Designing a small helical binder for a Ferrimicrobium thymidylate kinase

The chemical problem at this site was how to cover a greasy surface with charges scattered around it. The target, thymidylate kinase from Ferrimicrobium, offered aromatic and aliphatic side chains, mostly on helices, alongside several acids and an arginine. Everything I'll describe, structures and outcomes alike, was computed and may not reflect real binding.

Here is the target: MLEGPDRVGKSTQVEQLAHLLRQRGRSVLVSREPGGDALGEAIRTMVLASHLDPWTEIFLFLAGRARHLDEVIEPALAHGELVLLDRYTPSTLVYQGAELGDEVVAELCSLPVFRTPELTIILDRELPLAELEASDRFESTGLAGWQVRRSRYLSFSHRFGWTTVSGEGSEEEVVLRLLDVLTAAGIIE

And here is the starting minibinder, 66 residues long: MESRVYRRVKRQSAELPGLPSTPESDEALEAFGAVAPQLDDLMGPREIDVVVAALGIRRRVAREAR

Here is the predicted structure of the unmutated complex.
Amino acid sequence: MLEGPDRVGKSTQVEQLAHLLRQRGRSVLVSREPGGDALGEAIRTMVLASHLDPWTEIFLFLAGRARHLDEVIEPALAHGELVLLDRYTPSTLVYQGAELGDEVVAELCSLPVFRTPELTIILDRELPLAELEASDRFESTGLAGWQVRRSRYLSFSHRFGWTTVSGEGSEEEVVLRLLDVLTAAGIIE
Amino acid sequence: MESRVYRRVKRQSAELPGLPSTPESDEALEAFGAVAPQLDDLMGPREIDVVVAALGIRRRVAREAR
Repeated sequence: MLEGPDRVGKSTQVEQLAHLLRQRGRSVLVSREPGGDALGEAIRTMVLASHLDPWTEIFLFLAGRARHLDEVIEPALAHGELVLLDRYTPSTLVYQGAELGDEVVAELCSLPVFRTPELTIILDRELPLAELEASDRFESTGLAGWQVRRSRYLSFSHRFGWTTVSGEGSEEEVVLRLLDVLTAAGIIE
Repeated sequence: MESRVYRRVKRQSAELPGLPSTPESDEALEAFGAVAPQLDDLMGPREIDVVVAALGIRRRVAREAR
């Protein structure tokens, strides 16, 4: 799976990585959370439309994760597909952990129904202040909020032994680092 | 009218052994109840089981925090 704070190029890299793997003859499913099925898309709409109680929000995310695993991820894996997942446990820890506490959210994400990915990658880079100031949407959380989330991704990566990959440089340079990490992990050739 | 999903979550969580309700978990359950009607046609037993398990963790954590 591929994770990281907003604006590190994660969505672009998921798409490029999937394209390259498919060119190499791999069957690849790309999916995201919340989303990927009817329940997941409904949850996404509800979370974006209103301010939910933090416990209600995480209940919805975890319910959606269970459905997404059952209906999308597990069938794809059973058919021999490589699954590239955009957001999973790291996002829940970073975002919901801030509201509810890291340890309780970690326990929630460890319920037996939830699969551990074969590889978890945190995409990391510095984000120029000028780029952050150009975004009206990003100003509600500010640079400080973004830096806190980045630090939390890195802290969890260290704690849980995830793989941090630099997002610095061109899109091509980054996708080649991602391919190297997948190869080193034995996920591809 | 009370949602099917909400009724199932309430019933199953009341049956959690050694994890009695707390003011905190009751508040969380009530807040979930506000959105549960939108989920009646979408959530099945697997998703309901997950919400119930998460409520159980909420109750245990509240007990340990005292």

The binder's second and third helices, and the loop between them, lay across the target's W55, F59 and nearby leucines, with salt bridges to its R67, D70 and E107. Each variant was made from the best design so far, which I'll call the parent sequence. Replacements always refer to the binder.

We began with A31L, L42D, G44D and V61A, and if I had to sum up the prediction, it'd be much worse. In the parent, the binder's A31 touched the target's D53, V61 touched V104, and L42 rested on A38 and L39 while its backbone hydrogen-bonded to R67. The variant had no reliable placement. Putting an acid against a nonpolar patch may have hurt, but the four replacements couldn't be separated.

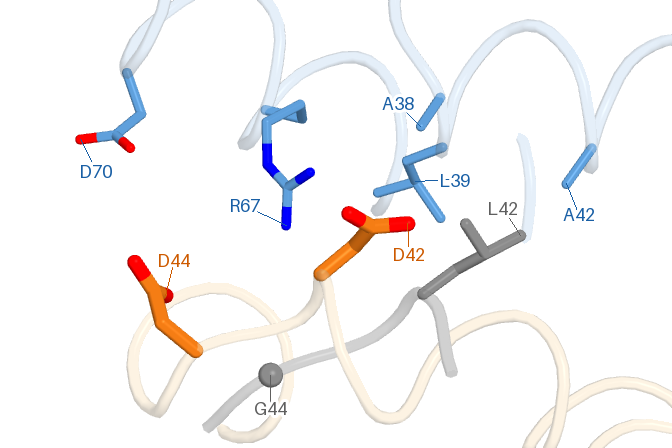
L42D and G44D near the target's A38, L39 and R67, with old side chains gray, new ones orange and target residues blue. Each close-up shows one of several predicted models, with close polar atoms joined by dashes; the text follows the consensus of the predictions, so the two can differ.

Benchmarked against the parent sequence, the F32H variant ranked far lower for predicted binding. The phenylalanine had packed against the target's F59, with a backbone hydrogen bond to T56, and with histidine the complex became uncertain. I inferred that a smaller, more polar ring was a poor substitute on this greasy surface.

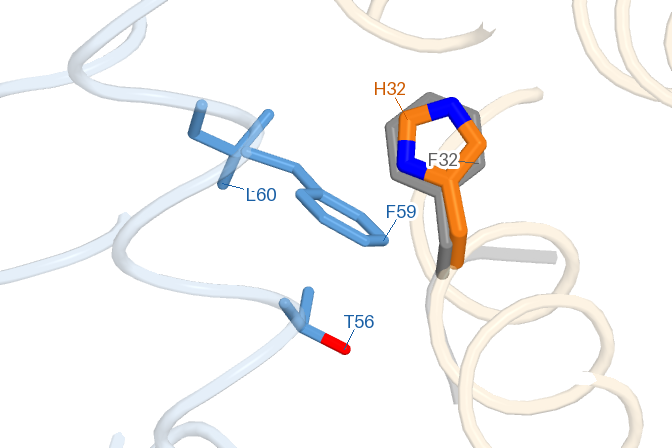
F32H beside the target's T56, F59 and L60.

With A31I, the binder was expected to bind worse. Isoleucine kept the contact with the target's D53 and reached T56, but the binder's F32 lost its hydrogen bond to T56, its A28 left W55, and its L39 left L60. The branched side chain may have nudged the second helix out of position.

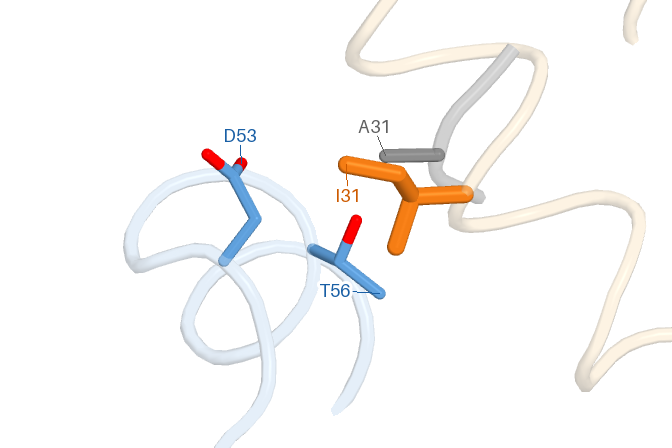
A31I with the target's D53 and T56.

Next came R46E, V51T, A54L and R60K, and in a word, the prediction was worse. The binder's R46 had formed a salt bridge with the target's D70, so glutamate put like charges together. Threonine only grazed the target's F59, leucine spread from F59 to L62, L108 and L111, and lysine kept the bridge to E107. The binder's F32 also came off F59. Repulsion was a plausible culprit, though untested alone.

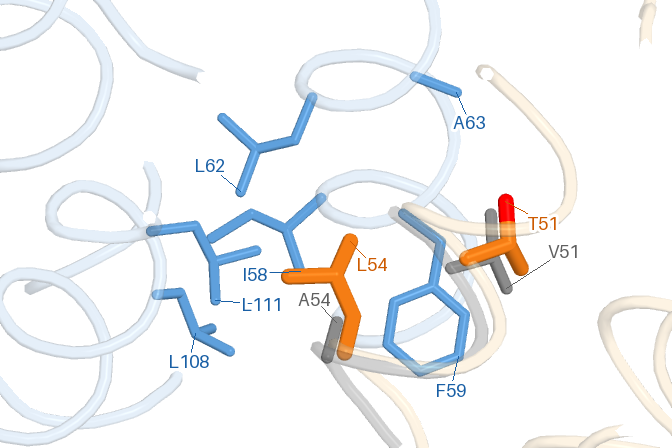
A54L and V51T among the target's F59, L62, A63, L108 and L111.

Set against the parent, I57L ranked about equally for predicted binding. Leucine still lay against the target's E107 and L108, trading L111 for V104. This patch apparently accepted either aliphatic shape, and the parent kept its isoleucine.

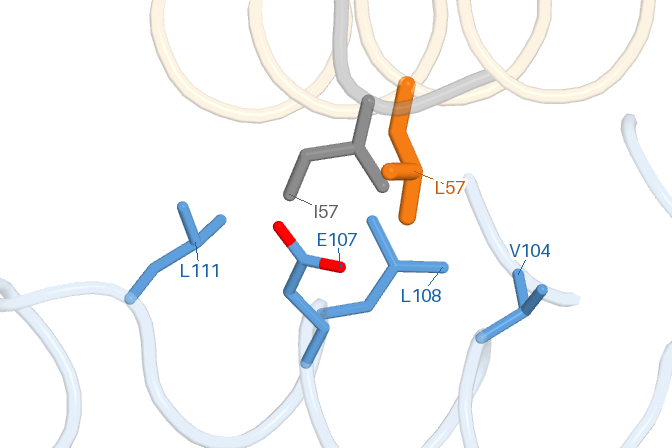
I57L with the target's V104, E107, L108 and L111.

When A28H, E47D, A53L and V61T were made together, modelled binding was worse. Histidine added a hydrogen bond to the target's W55, and threonine still touched V104. Aspartate preserved the salt bridge to the target's R67 but no longer reached A63, while leucine lost alanine's contact with L111. The binder's F32 again left F59. Lost packing seemed to outweigh the new hydrogen bond.

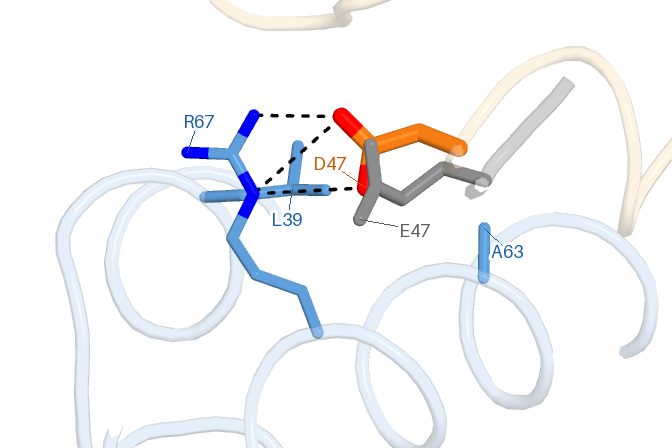
E47D beside the target's L39, A63 and R67.

If I had to sum up E47L, it'd be far worse, by prediction. Glutamate had done two jobs, laying its carbon chain against the target's L39 and A63 and pairing its charge with R67. Leucine could offer only the greasy part, and no dependable complex emerged. That suggested the charge mattered.

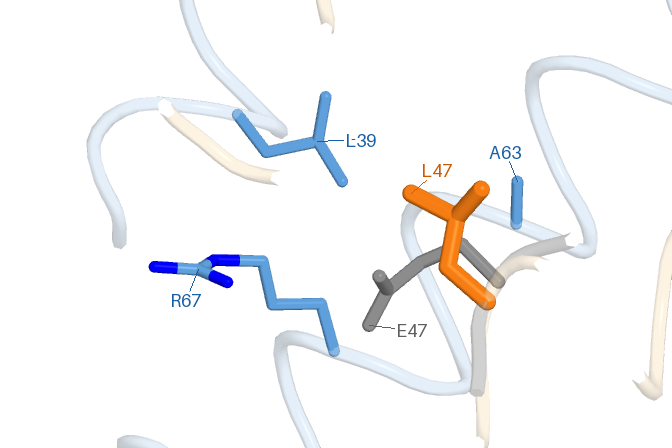
E47L with the target's L39, A63 and R67.

Compared with the parent sequence, the L55W variant ranked lower for computed binding. Tryptophan touched the target's F59 just as leucine had, but the binder's A28 lost W55 and F59, and its F32 lost F59. The large ring probably crowded the second helix away.

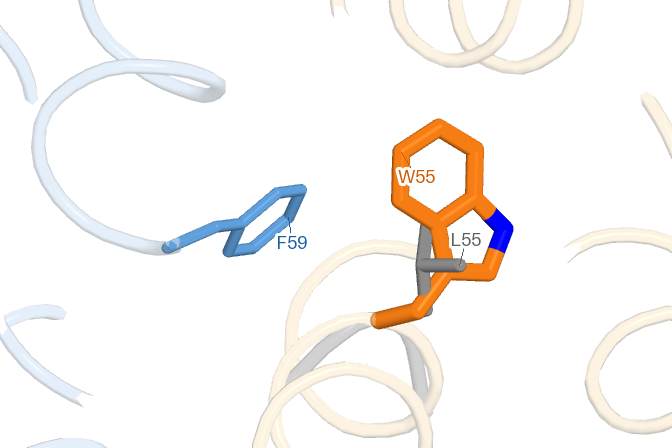
L55W next to the target's F59.

With G44D, V50W, A53I and R58W, the binder was expected to bind much worse. Its G44 had skimmed the target's R67, while V50, A53 and R58 had touched L62, L111 and W55, respectively. The variant couldn't be placed with any confidence. So much added bulk may not have fitted, but I couldn't blame one replacement.

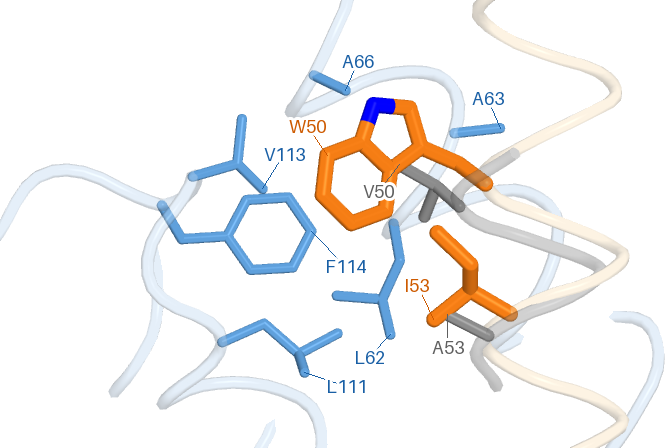
V50W and A53I near the target's L62, A63, A66 and L111.

For A28M, A31H, L42E and E47D, my summary of the prediction would be far worse. The new residues largely kept the old partners, although aspartate again fell short of the target's A63. Elsewhere, the binder's F32 lost both T56 and F59, and its L39 lost L60. The second helix seemed to have loosened, though the contacts didn't reveal which replacement was responsible.

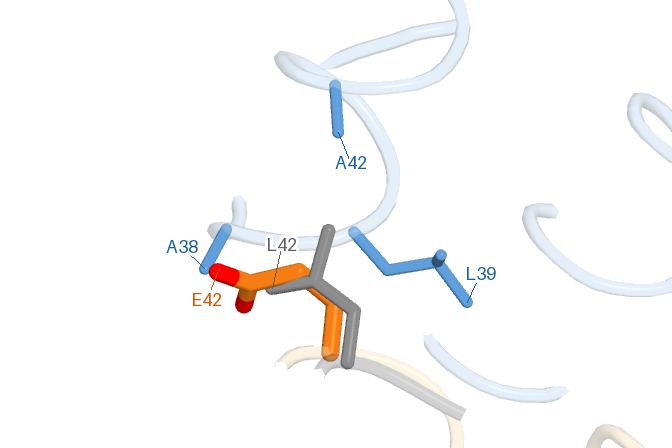
L42E against the target's A38, L39 and A42.

Benchmarked against the parent, A54K ranked far lower for predicted binding. Alanine had touched only the target's F59, whereas lysine also reached L62, L108 and L111 and hydrogen-bonded to the backbone of L108. Meanwhile, the binder's A28, F32 and L39 lost the target's W55, F59 and L60, respectively. Burying a charge was probably costly, and since the A54L variant had also dislodged F32, I suspected size as well.

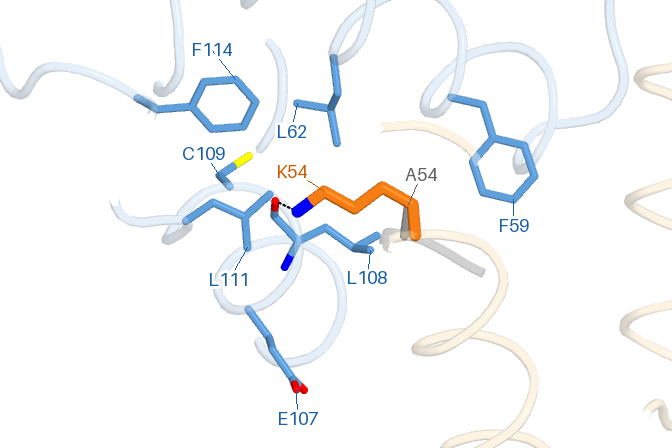
A54K among the target's F59, L62, L108 and L111.

Once F32Y, V35W, R46Q and I57F were made, computed binding was much worse. The parent's F32 and V35 had sat against the target's T56, its R46 had paired with D70, and its I57 had covered L108 and L111. No trustworthy arrangement remained. Three larger side chains and a missing positive charge left several possible causes.

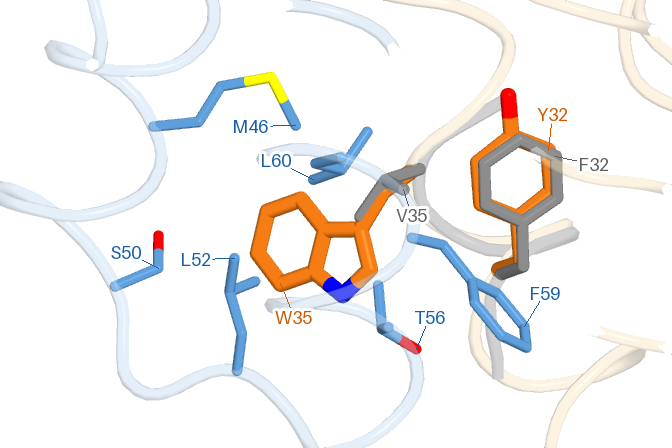
V35W and F32Y near the target's M46, T56, F59 and L60.

In a word, the prediction for V51H was worse. Histidine still met the target's F59, but the binder's F32 left that ring and its L39 left L60. Its R46 also swapped the D70 salt bridge for a hydrogen bond to the backbone of A66. Taken with the threonine variant, this suggested a preference for something compact and nonpolar.

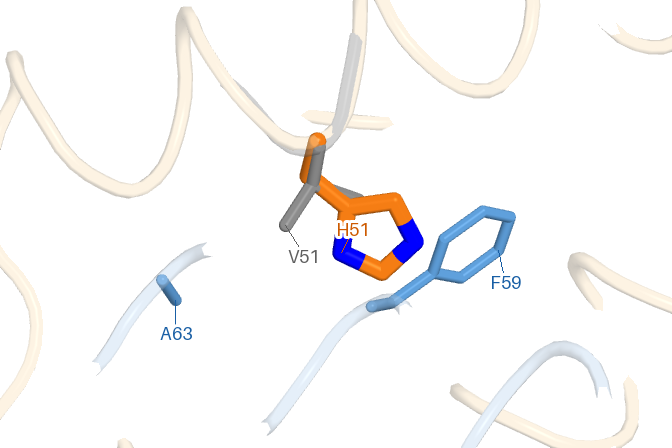
V51H with the target's F59 and A63.

Against the parent sequence, the R58G variant ranked higher for predicted binding, and it became the new parent. Arginine had lain against the target's W55, which glycine hardly reached, so the contacts didn't explain the gain. Perhaps a long, charged side chain had been awkward there.

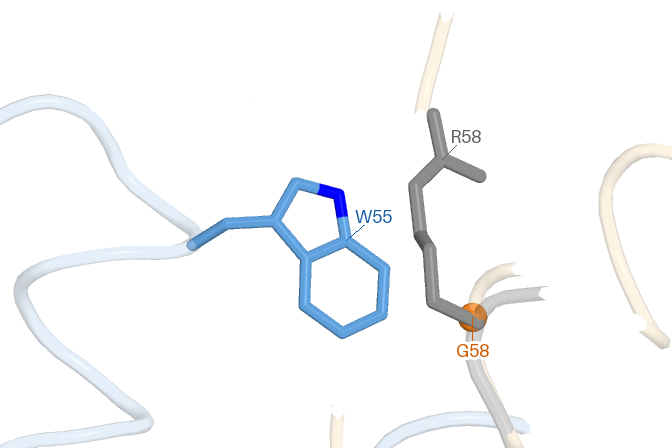
R58G beside the target's W55.

With K10R, Q12L, A31N and G58L added to that parent, the binder was expected to bind better, and these were carried forward. Leucine restored packing against the target's W55 without a charge. Asparagine touched the target's D53, as alanine had, and a modest polar group plausibly suited that acidic neighbor. Positions 10 and 12, in the binder's first helix, made no lasting target contact before or after. No single replacement could take the credit.

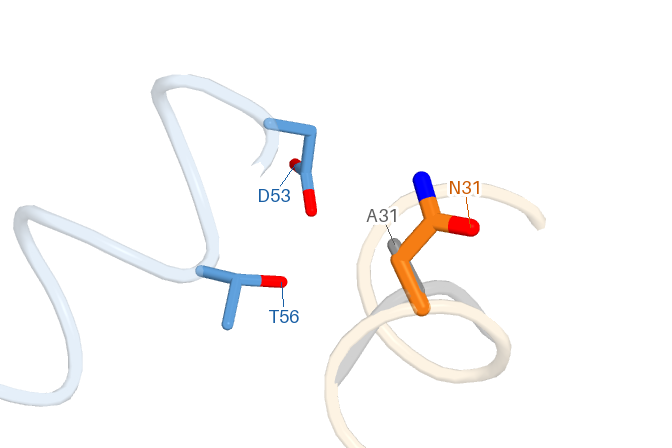
A31N with the target's D53 and T56.

That variant was the best overall, carrying K10R, Q12L, A31N and R58L relative to the start. Its interface was confidently modelled, and its predicted binding was far better than the starting design's.

Here is its sequence: MESRVYRRVRRLSAELPGLPSTPESDEALENFGAVAPQLDDLMGPREIDVVVAALGILRRVAREAR

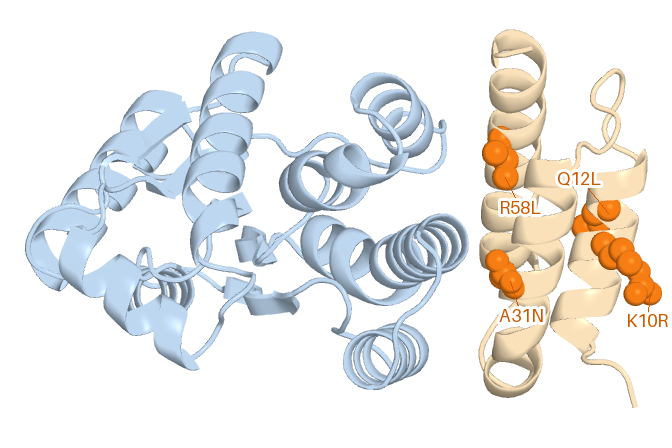
The final complex, with the target pale blue, the binder pale orange and side chains that differ from the start as orange spheres.

So what did this target want? The predictions favored a close, nonpolar fit around its F59, supplied by phenylalanine at binder position 32, small residues at 28 and 54, valine at 51 and leucine at 55. Isoleucine or leucine served at binder position 57. At 58, glycine beat arginine, and the best design placed leucine against the target's W55. At 31, alanine or asparagine appeared in the favored designs, while isoleucine scored a predicted loss.

Around that core, the predictions favored glutamate at binder position 47, facing the target's R67. The best design also kept R46 and R60 opposite the target's D70 and E107, and its own L39 and L42 on nonpolar patches, though none of these was changed alone. The things to avoid were extra bulk or charge near the target's F59, an acid facing its D70, and new contacts that came at the expense of the binder's second helix, above all F32.